The target was the MafI family immunity protein from Pseudomonadota.

Target sequence: MFADRIIRFGKKFEGRLNSDLLQGALDYVAYSEENLAFEILCDHICEYDISITDEEYREAVLLILDMGLDLDEGPFKHLLGLKQ

Starting binder sequence: NSDDDVDAIVDEFLEILEEVAESGDFDSLEEELDELAEKIDNPDQKEIFERHAPLMVAAVRRMKALQGAKRFARQVVRRAKRVGKRLRKRMKQ

Folding the sequences together gives this model.
Amino acid sequence: MFADRIIRFGKKFEGRLNSDLLQGALDYVAYSEENLAFEILCDHICEYDISITDEEYREAVLLILDMGLDLDEGPFKHLLGLKQ
Amino acid sequence: NSDDDVDAIVDEFLEILEEVAESGDFDSLEEELDELAEKIDNPDQKEIFERHAPLMVAAVRRMKALQGAKRFARQVVRRAKRVGKRLRKRMKQ
């Protein structure tokens, strides 16, 4: 359901996030673990203090909400602080 | 195979990965996870665990190659907790 959206979102970080870390997160999509893939991707973004655009933040929030994840948990609550 | 049996398996998984995080040594990780999988009697639960175990080994190897010791330990623990939460959910179905 969210596989294409997660992959498209993740590919925006090529060049900002180490490619092995990015691929390691996105690999979970192929195993039907979309929630895990997106959570791990956001973990990496937060861990490495990757700056994100306003549009990227909005896209992440839409994914969080559409996937039924909790914006106040884990890496998601820290994403706003990374916005440019 | 009760919910308590699943919790015990996942708790041991977390203990194994916490030791890897502290030591930085994952030479025996694959063997330890294989041994843990052999404790799972339910074949559906075993298949779920065996699907995630190699992905965890690959993730630890990648983290070790790319990160300093402090980040390695933090990332291993964080990943283990996320995978463990997912394992509890899938194995208790």

All structures and binding changes described here came from computational prediction, and none was measured in the laboratory.

## Design 1: Q67L

The Q67L mutation, in the loop between binder helices 3 and 4, ranked about level with the starting design. Gln67 had rested against target Tyr48 and formed a hydrogen bond with it. Leucine stayed against the tyrosine, but its side chain cannot form such a bond. This suggested that the glutamine's bond added little, or that nonpolar contact made up for it. The mutation was not kept.

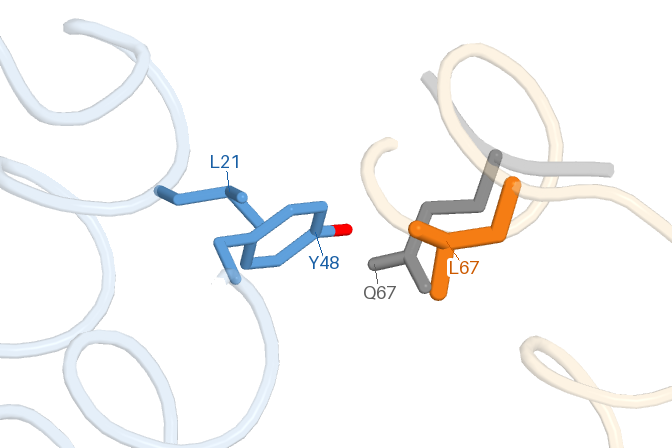
Close-up of Q67L, with the old side chain in gray, the new one in orange, and target Leu21 and Tyr48 in blue. Here and below, any dashes link polar atoms that lie close in one sampled model; only those that persist from model to model count as bonds in the text.

## Design 2: R51N

With R51N in helix 3, the binder ranked better than the starting design. Both arginine and asparagine lay against target Tyr31, so the contacts did not explain the gain. One possibility is that a short amide can meet the ring with less loss of freedom than a long, flexible arginine. This became the best design so far.

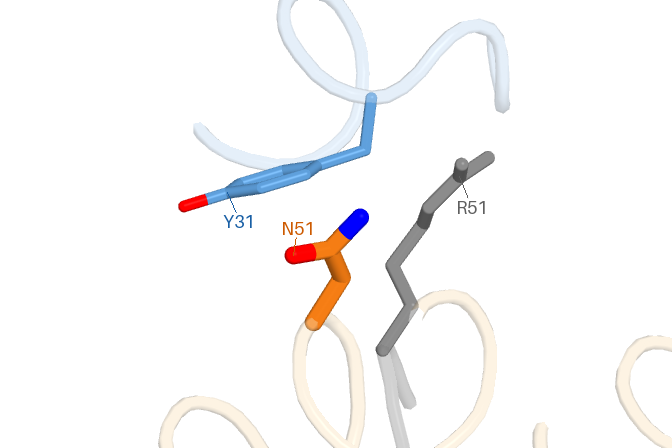
The R51N mutation beside target Tyr31.

## Design 3: H52Y

H52Y, at the next position in helix 3, came out behind the best design so far and was dropped. His52 had sat against target Glu33 and formed a hydrogen bond with it, and tyrosine did the same. The contacts offered no clear cause, although the larger ring may have been harder to accommodate while keeping good hydrogen bond geometry.

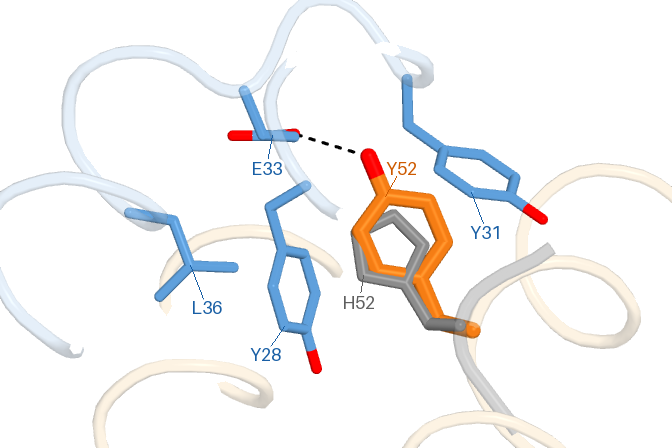
H52Y with target Tyr28, Tyr31, Glu33 and Leu36.

## Design 4: H52R

The H52R design ranked worse than the best so far. The binder could not be placed reliably on the target, so it was unclear what replaced the hydrogen bond from His52 to target Glu33. Arginine can pair with glutamate in principle, but this result and that for tyrosine suggested that the site suited the compact shape of histidine. His52 was retained.

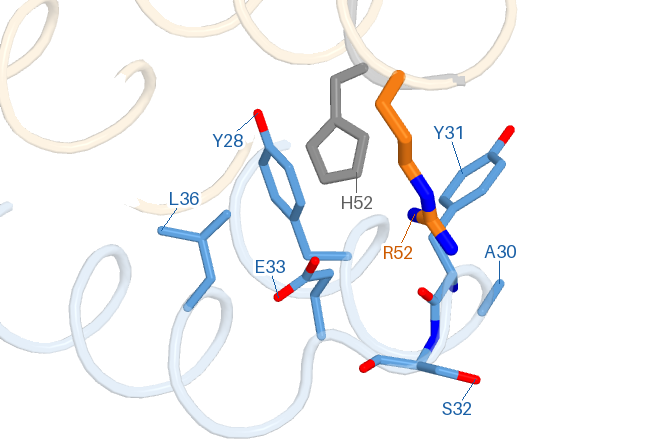
The H52R variant laid onto the earlier design's pose, with target residues including Tyr28, Tyr31, Glu33 and Leu36.

## Design 5: R82E

R82E, a charge reversal in helix 4, was expected to hurt binding relative to the best design so far. Arg82 had formed salt bridges with target Glu39 and Asp43. Glutamate made no consistent contact with the target, and the binder adopted a different pose. A negative charge facing these acidic residues probably turned attraction into repulsion. The mutation was discarded.

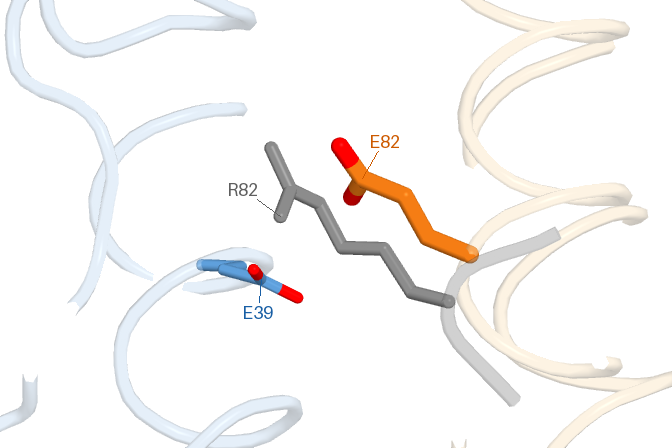
R82E and target Glu39, with the old binder laid onto the new pose.

## Design 6: L55F

The binder carrying L55F in helix 3 was expected to be a weaker binder than the best design so far. Like leucine, phenylalanine lay against target Tyr28 and Tyr31, but elsewhere binder Arg86 lost its contact with target Leu36. An aromatic ring is chemically compatible with tyrosines, so the likelier problem was its bulk, which may have shifted the neighboring interface. Leu55 stayed in place.

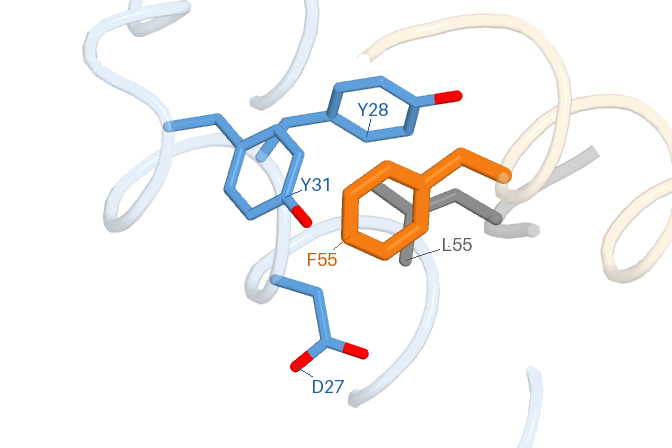
L55F with target Asp27, Tyr28 and Tyr31.

## Design 7: H52D

H52D in helix 3 ranked far worse than the best design so far and was not carried forward. The prediction gave no dependable arrangement of the complex from which to read new contacts. Since His52 had formed a hydrogen bond with target Glu33, aspartate plausibly both removed that bond and brought like charges together.

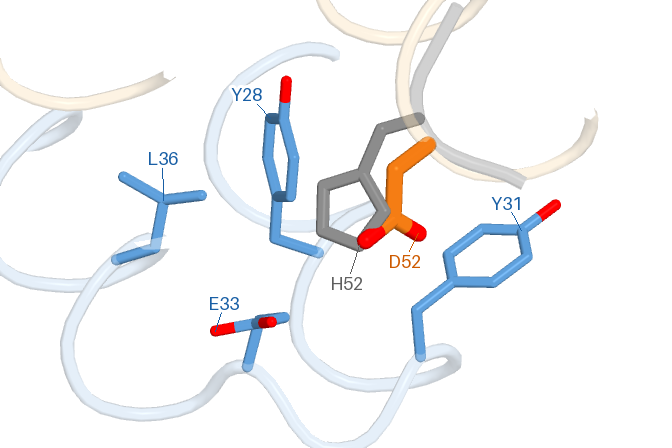
The H52D variant laid onto the earlier design's pose, with target Tyr28, Tyr31, Glu33 and Leu36.

## Design 8: V83S

Introducing V83S into helix 4 put the design far behind the best so far in the prediction. Val83 had only grazed target Tyr28 and Leu36, yet with serine the binder's placement became uncertain. Such light contacts did not account for so large an effect. Valine may have shielded a nonpolar patch from water or supported the binder's own fold, and a small polar serine would do either poorly. Val83 was retained.

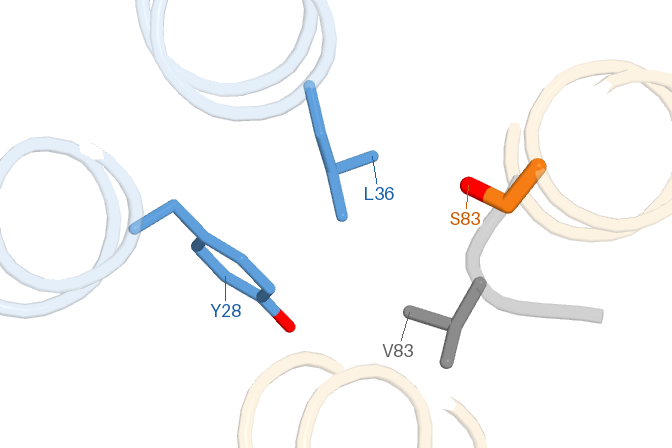
The V83S mutation with target Tyr28 and Leu36.

## Design 9: Q67N

The loop mutation Q67N came out ahead of the best design so far and was carried forward alongside R51N. Asparagine, one methylene shorter than glutamine, kept the hydrogen bond to target Tyr48 but no longer rested against that residue. Binder Gln75 also gained a hydrogen bond to the same tyrosine. Because leucine at position 67 had made little difference, the benefit may have come less from this position's own bond than from a shorter side chain leaving room for binder Gln75.

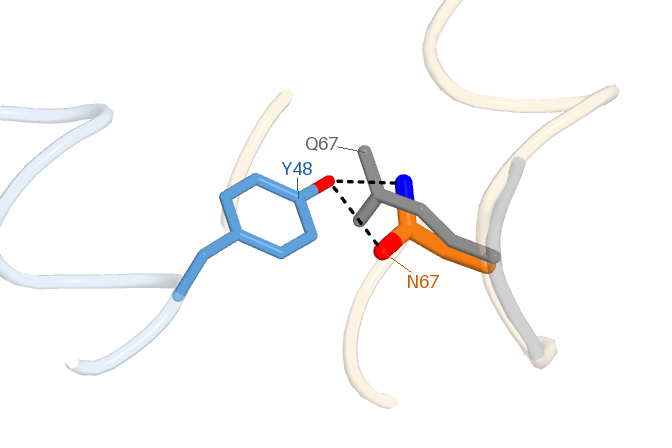
Q67N shown with target Tyr48.

## Design 10: M63L

M63L in helix 3 was expected to help binding, and the resulting design became the best so far. Met63 had made no consistent contact with the target, whereas leucine lightly brushed target Leu21. In addition, binder Arg62 gained a hydrogen bond to the backbone of target Asp20, and binder Arg82 came to lie against target Asp43. Leucine is less flexible than methionine and favors helices, so it may have helped seat the binder as well as adding a little nonpolar contact.

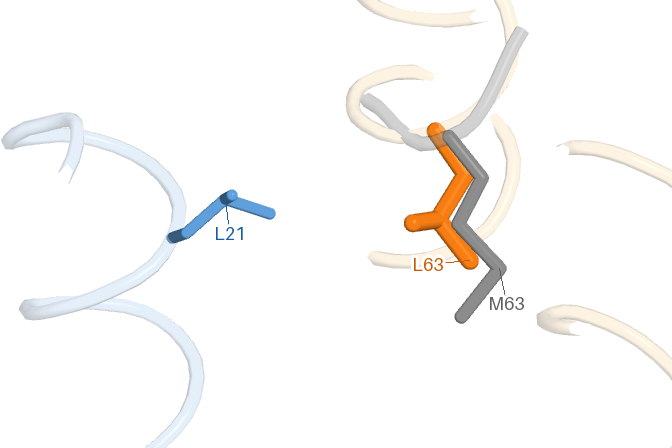
The M63L mutation and target Leu21.

## Design 11: R79L

The design with R79L in helix 4 ranked far better than the best so far, and the mutation was kept. Arg79 had lain against target Ile40 and formed a hydrogen bond with target His44. Leucine gave up that bond and preserved the isoleucine contact. Nearby, binder Arg78 gained a salt bridge with target Asp43, while binder Arg71 exchanged close packing against target Glu47 for a hydrogen bond to its backbone.

Although the target surface facing helix 4 was largely acidic, position 79 met a hydrophobic side chain. Leucine probably covered that spot without the cost of partly burying a charge, and may have let the surrounding arginines align better with their partners.

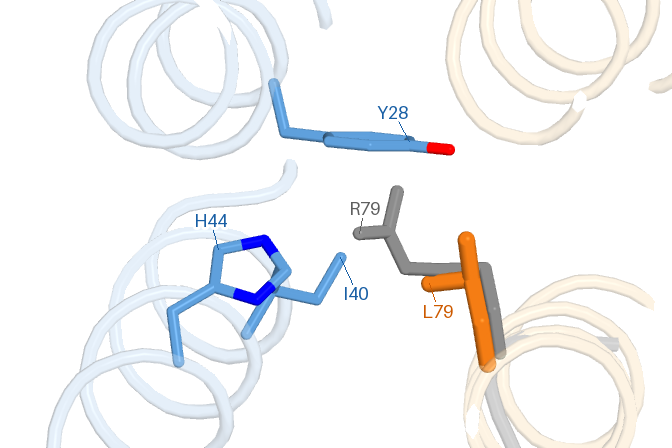
R79L with target Tyr28, Ile40 and His44.

## Design 12: L55V

L55V in helix 3 ranked worse than the best design so far and was set aside. Valine still met target Tyr28 and Tyr31. However, binder Asn51 lost its contact with target Tyr31, while binder Arg78 gained one with target Asp43. Valine is shorter than leucine, and its branch next to the backbone is less favorable in a helix. With phenylalanine also behind, the site appeared to favor leucine's particular size and shape over hydrophobicity alone.

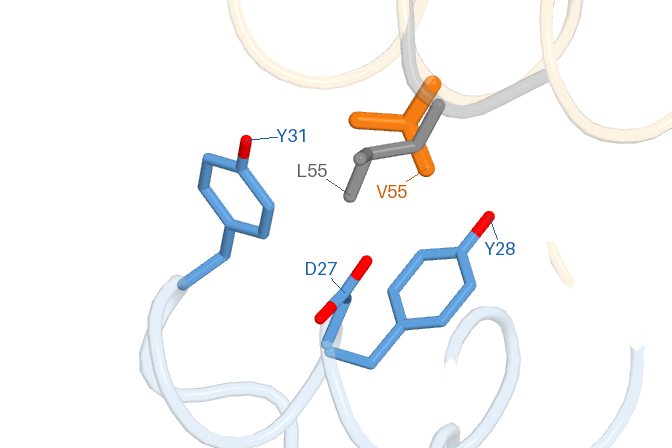
L55V beside target Asp27, Tyr28 and Tyr31.

## Design 13: L63Q

With L63Q in helix 3, the binder fell behind the best design so far in the prediction. Leu63 had made glancing contact with target Leu21 and Tyr48, and glutamine instead formed a hydrogen bond with that tyrosine. At the same time, binder Gln75 lost both its hydrogen bond and its packing with target Tyr48. Binder Arg71 lost its bond to the backbone of target Glu47, although it regained packing there, and binder Arg78 settled against target Asp43. The new amide may have competed for the tyrosine and disturbed a more favorable polar network. Leu63 was retained.

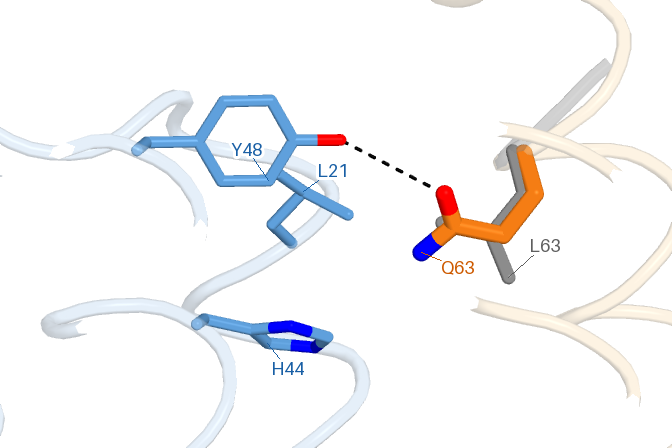
L63Q with target Leu21, His44 and Tyr48.

## Design 14: R74A

R74A in helix 4 left the ranking about the same as for the best design so far. Arg74 had formed a salt bridge with target Glu47, whereas alanine had no persistent target contact. Binder Arg71 also lost its contact with target Tyr48. The salt bridge may have been dispensable because binder Arg71 and Arg78 already paired with the same glutamate. The mutation was not adopted.

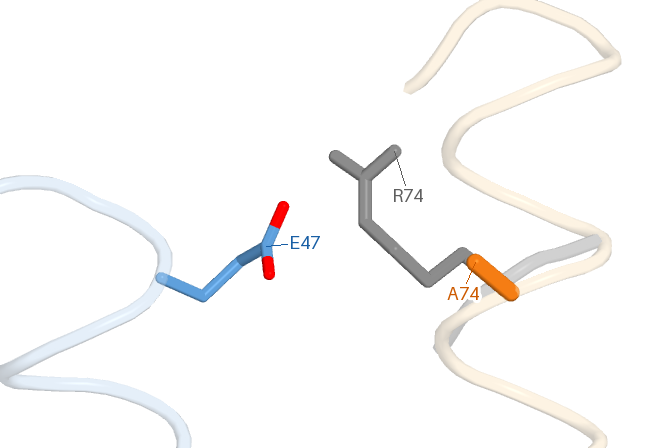
The R74A mutation with target Glu47.

## Design 15: R62T

The design carrying R62T in helix 3 was expected to be a stronger binder than the best so far, which it replaced. Arg62 had lain against target Asp20 and formed a hydrogen bond with its backbone. Threonine lost that bond but made contact with both target Asp20 and Leu21. Along the helix, binder His52 gained contact with target Tyr28, binder Leu55 reached target Asp27, and binder Leu63 sat more fully against target Leu21. The smaller side chain seemingly let helix 3 fit more closely, which would have outweighed the lost bond.

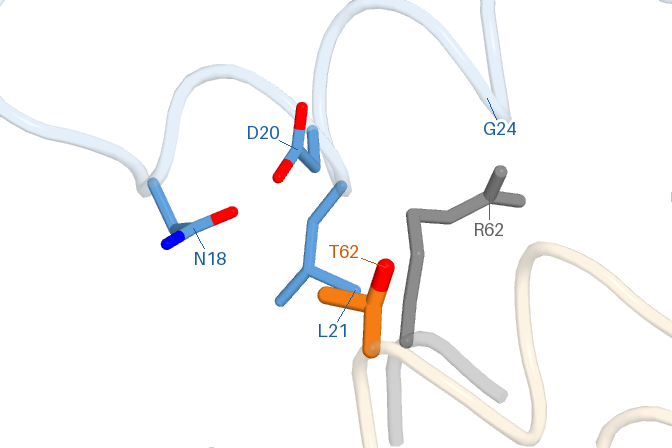
R62T with target Asn18, Asp20, Leu21 and Gly24.

## Design 16: R74V

R74V in helix 4 came out roughly even with the best design so far and was not kept. The salt bridge from Arg74 to target Glu47 disappeared, and valine formed no regular contact in its place. As with alanine, the result suggested that position 74 contributed little to predicted binding.

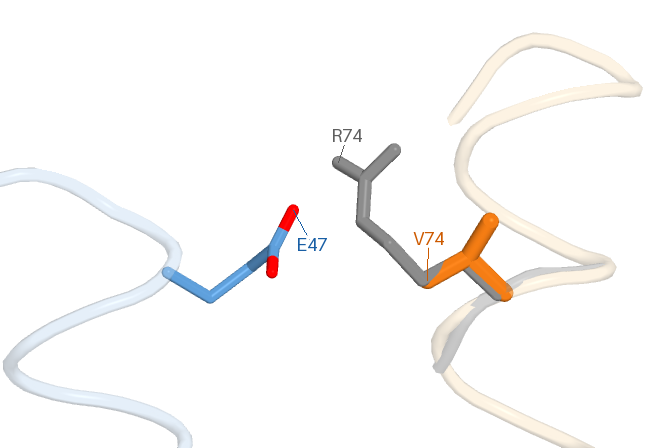
R74V shown with target Glu47.

## Final design

Design 15 was the best overall and ranked far better than the start, with a confidently predicted interface. It combined R51N, R62T, M63L, Q67N and R79L.

Final binder sequence: NSDDDVDAIVDEFLEILEEVAESGDFDSLEEELDELAEKIDNPDQKEIFENHAPLMVAAVRTLKALNGAKRFARQVVRLAKRVGKRLRKRMKQ

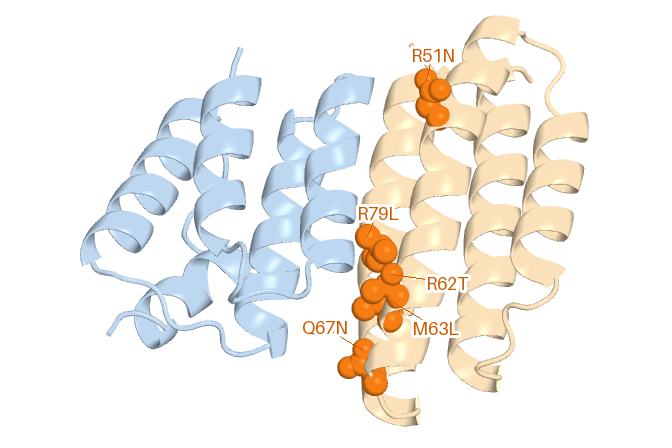
The whole final complex, with the target in pale blue, the binder in pale orange, and side chains that differ from the start as orange spheres.

## What the predictions favored

Along binder helix 3, the predictions favored moderately sized, mostly uncharged side chains. Asn51 and Leu55 lay against target Tyr31, with the leucine also covering target Asp27 and Tyr28, and binder His52 formed a hydrogen bond with target Glu33. Binder Thr62, Leu63 and Leu66 gathered around target Leu21. In the loop, the short amide of Asn67 was preferred, sharing target Tyr48 with binder Gln75.

Along helix 4, they favored positive charge opposite acidic residues and nonpolar side chains opposite hydrophobic ones. Binder Arg82 paired with target Glu39 and Asp43. Binder Arg71 and Arg78 bridged to target Glu47, and binder Arg86 and Arg90 to target Glu33, although these positions were not varied. Leucine at binder position 79, facing target Ile40, gave the largest predicted gain. Binder Val83 mattered greatly despite its light contacts, whereas Arg74 was replaceable despite its salt bridge.

The predictions argued against acidic residues at binder positions 52 and 82, tyrosine or arginine at 52, phenylalanine or valine at 55, glutamine at 63 and serine at 83. They also disfavored arginine at 51, 62 and 79, where a compact side chain that matched the local surface ranked better, even when it cost a hydrogen bond.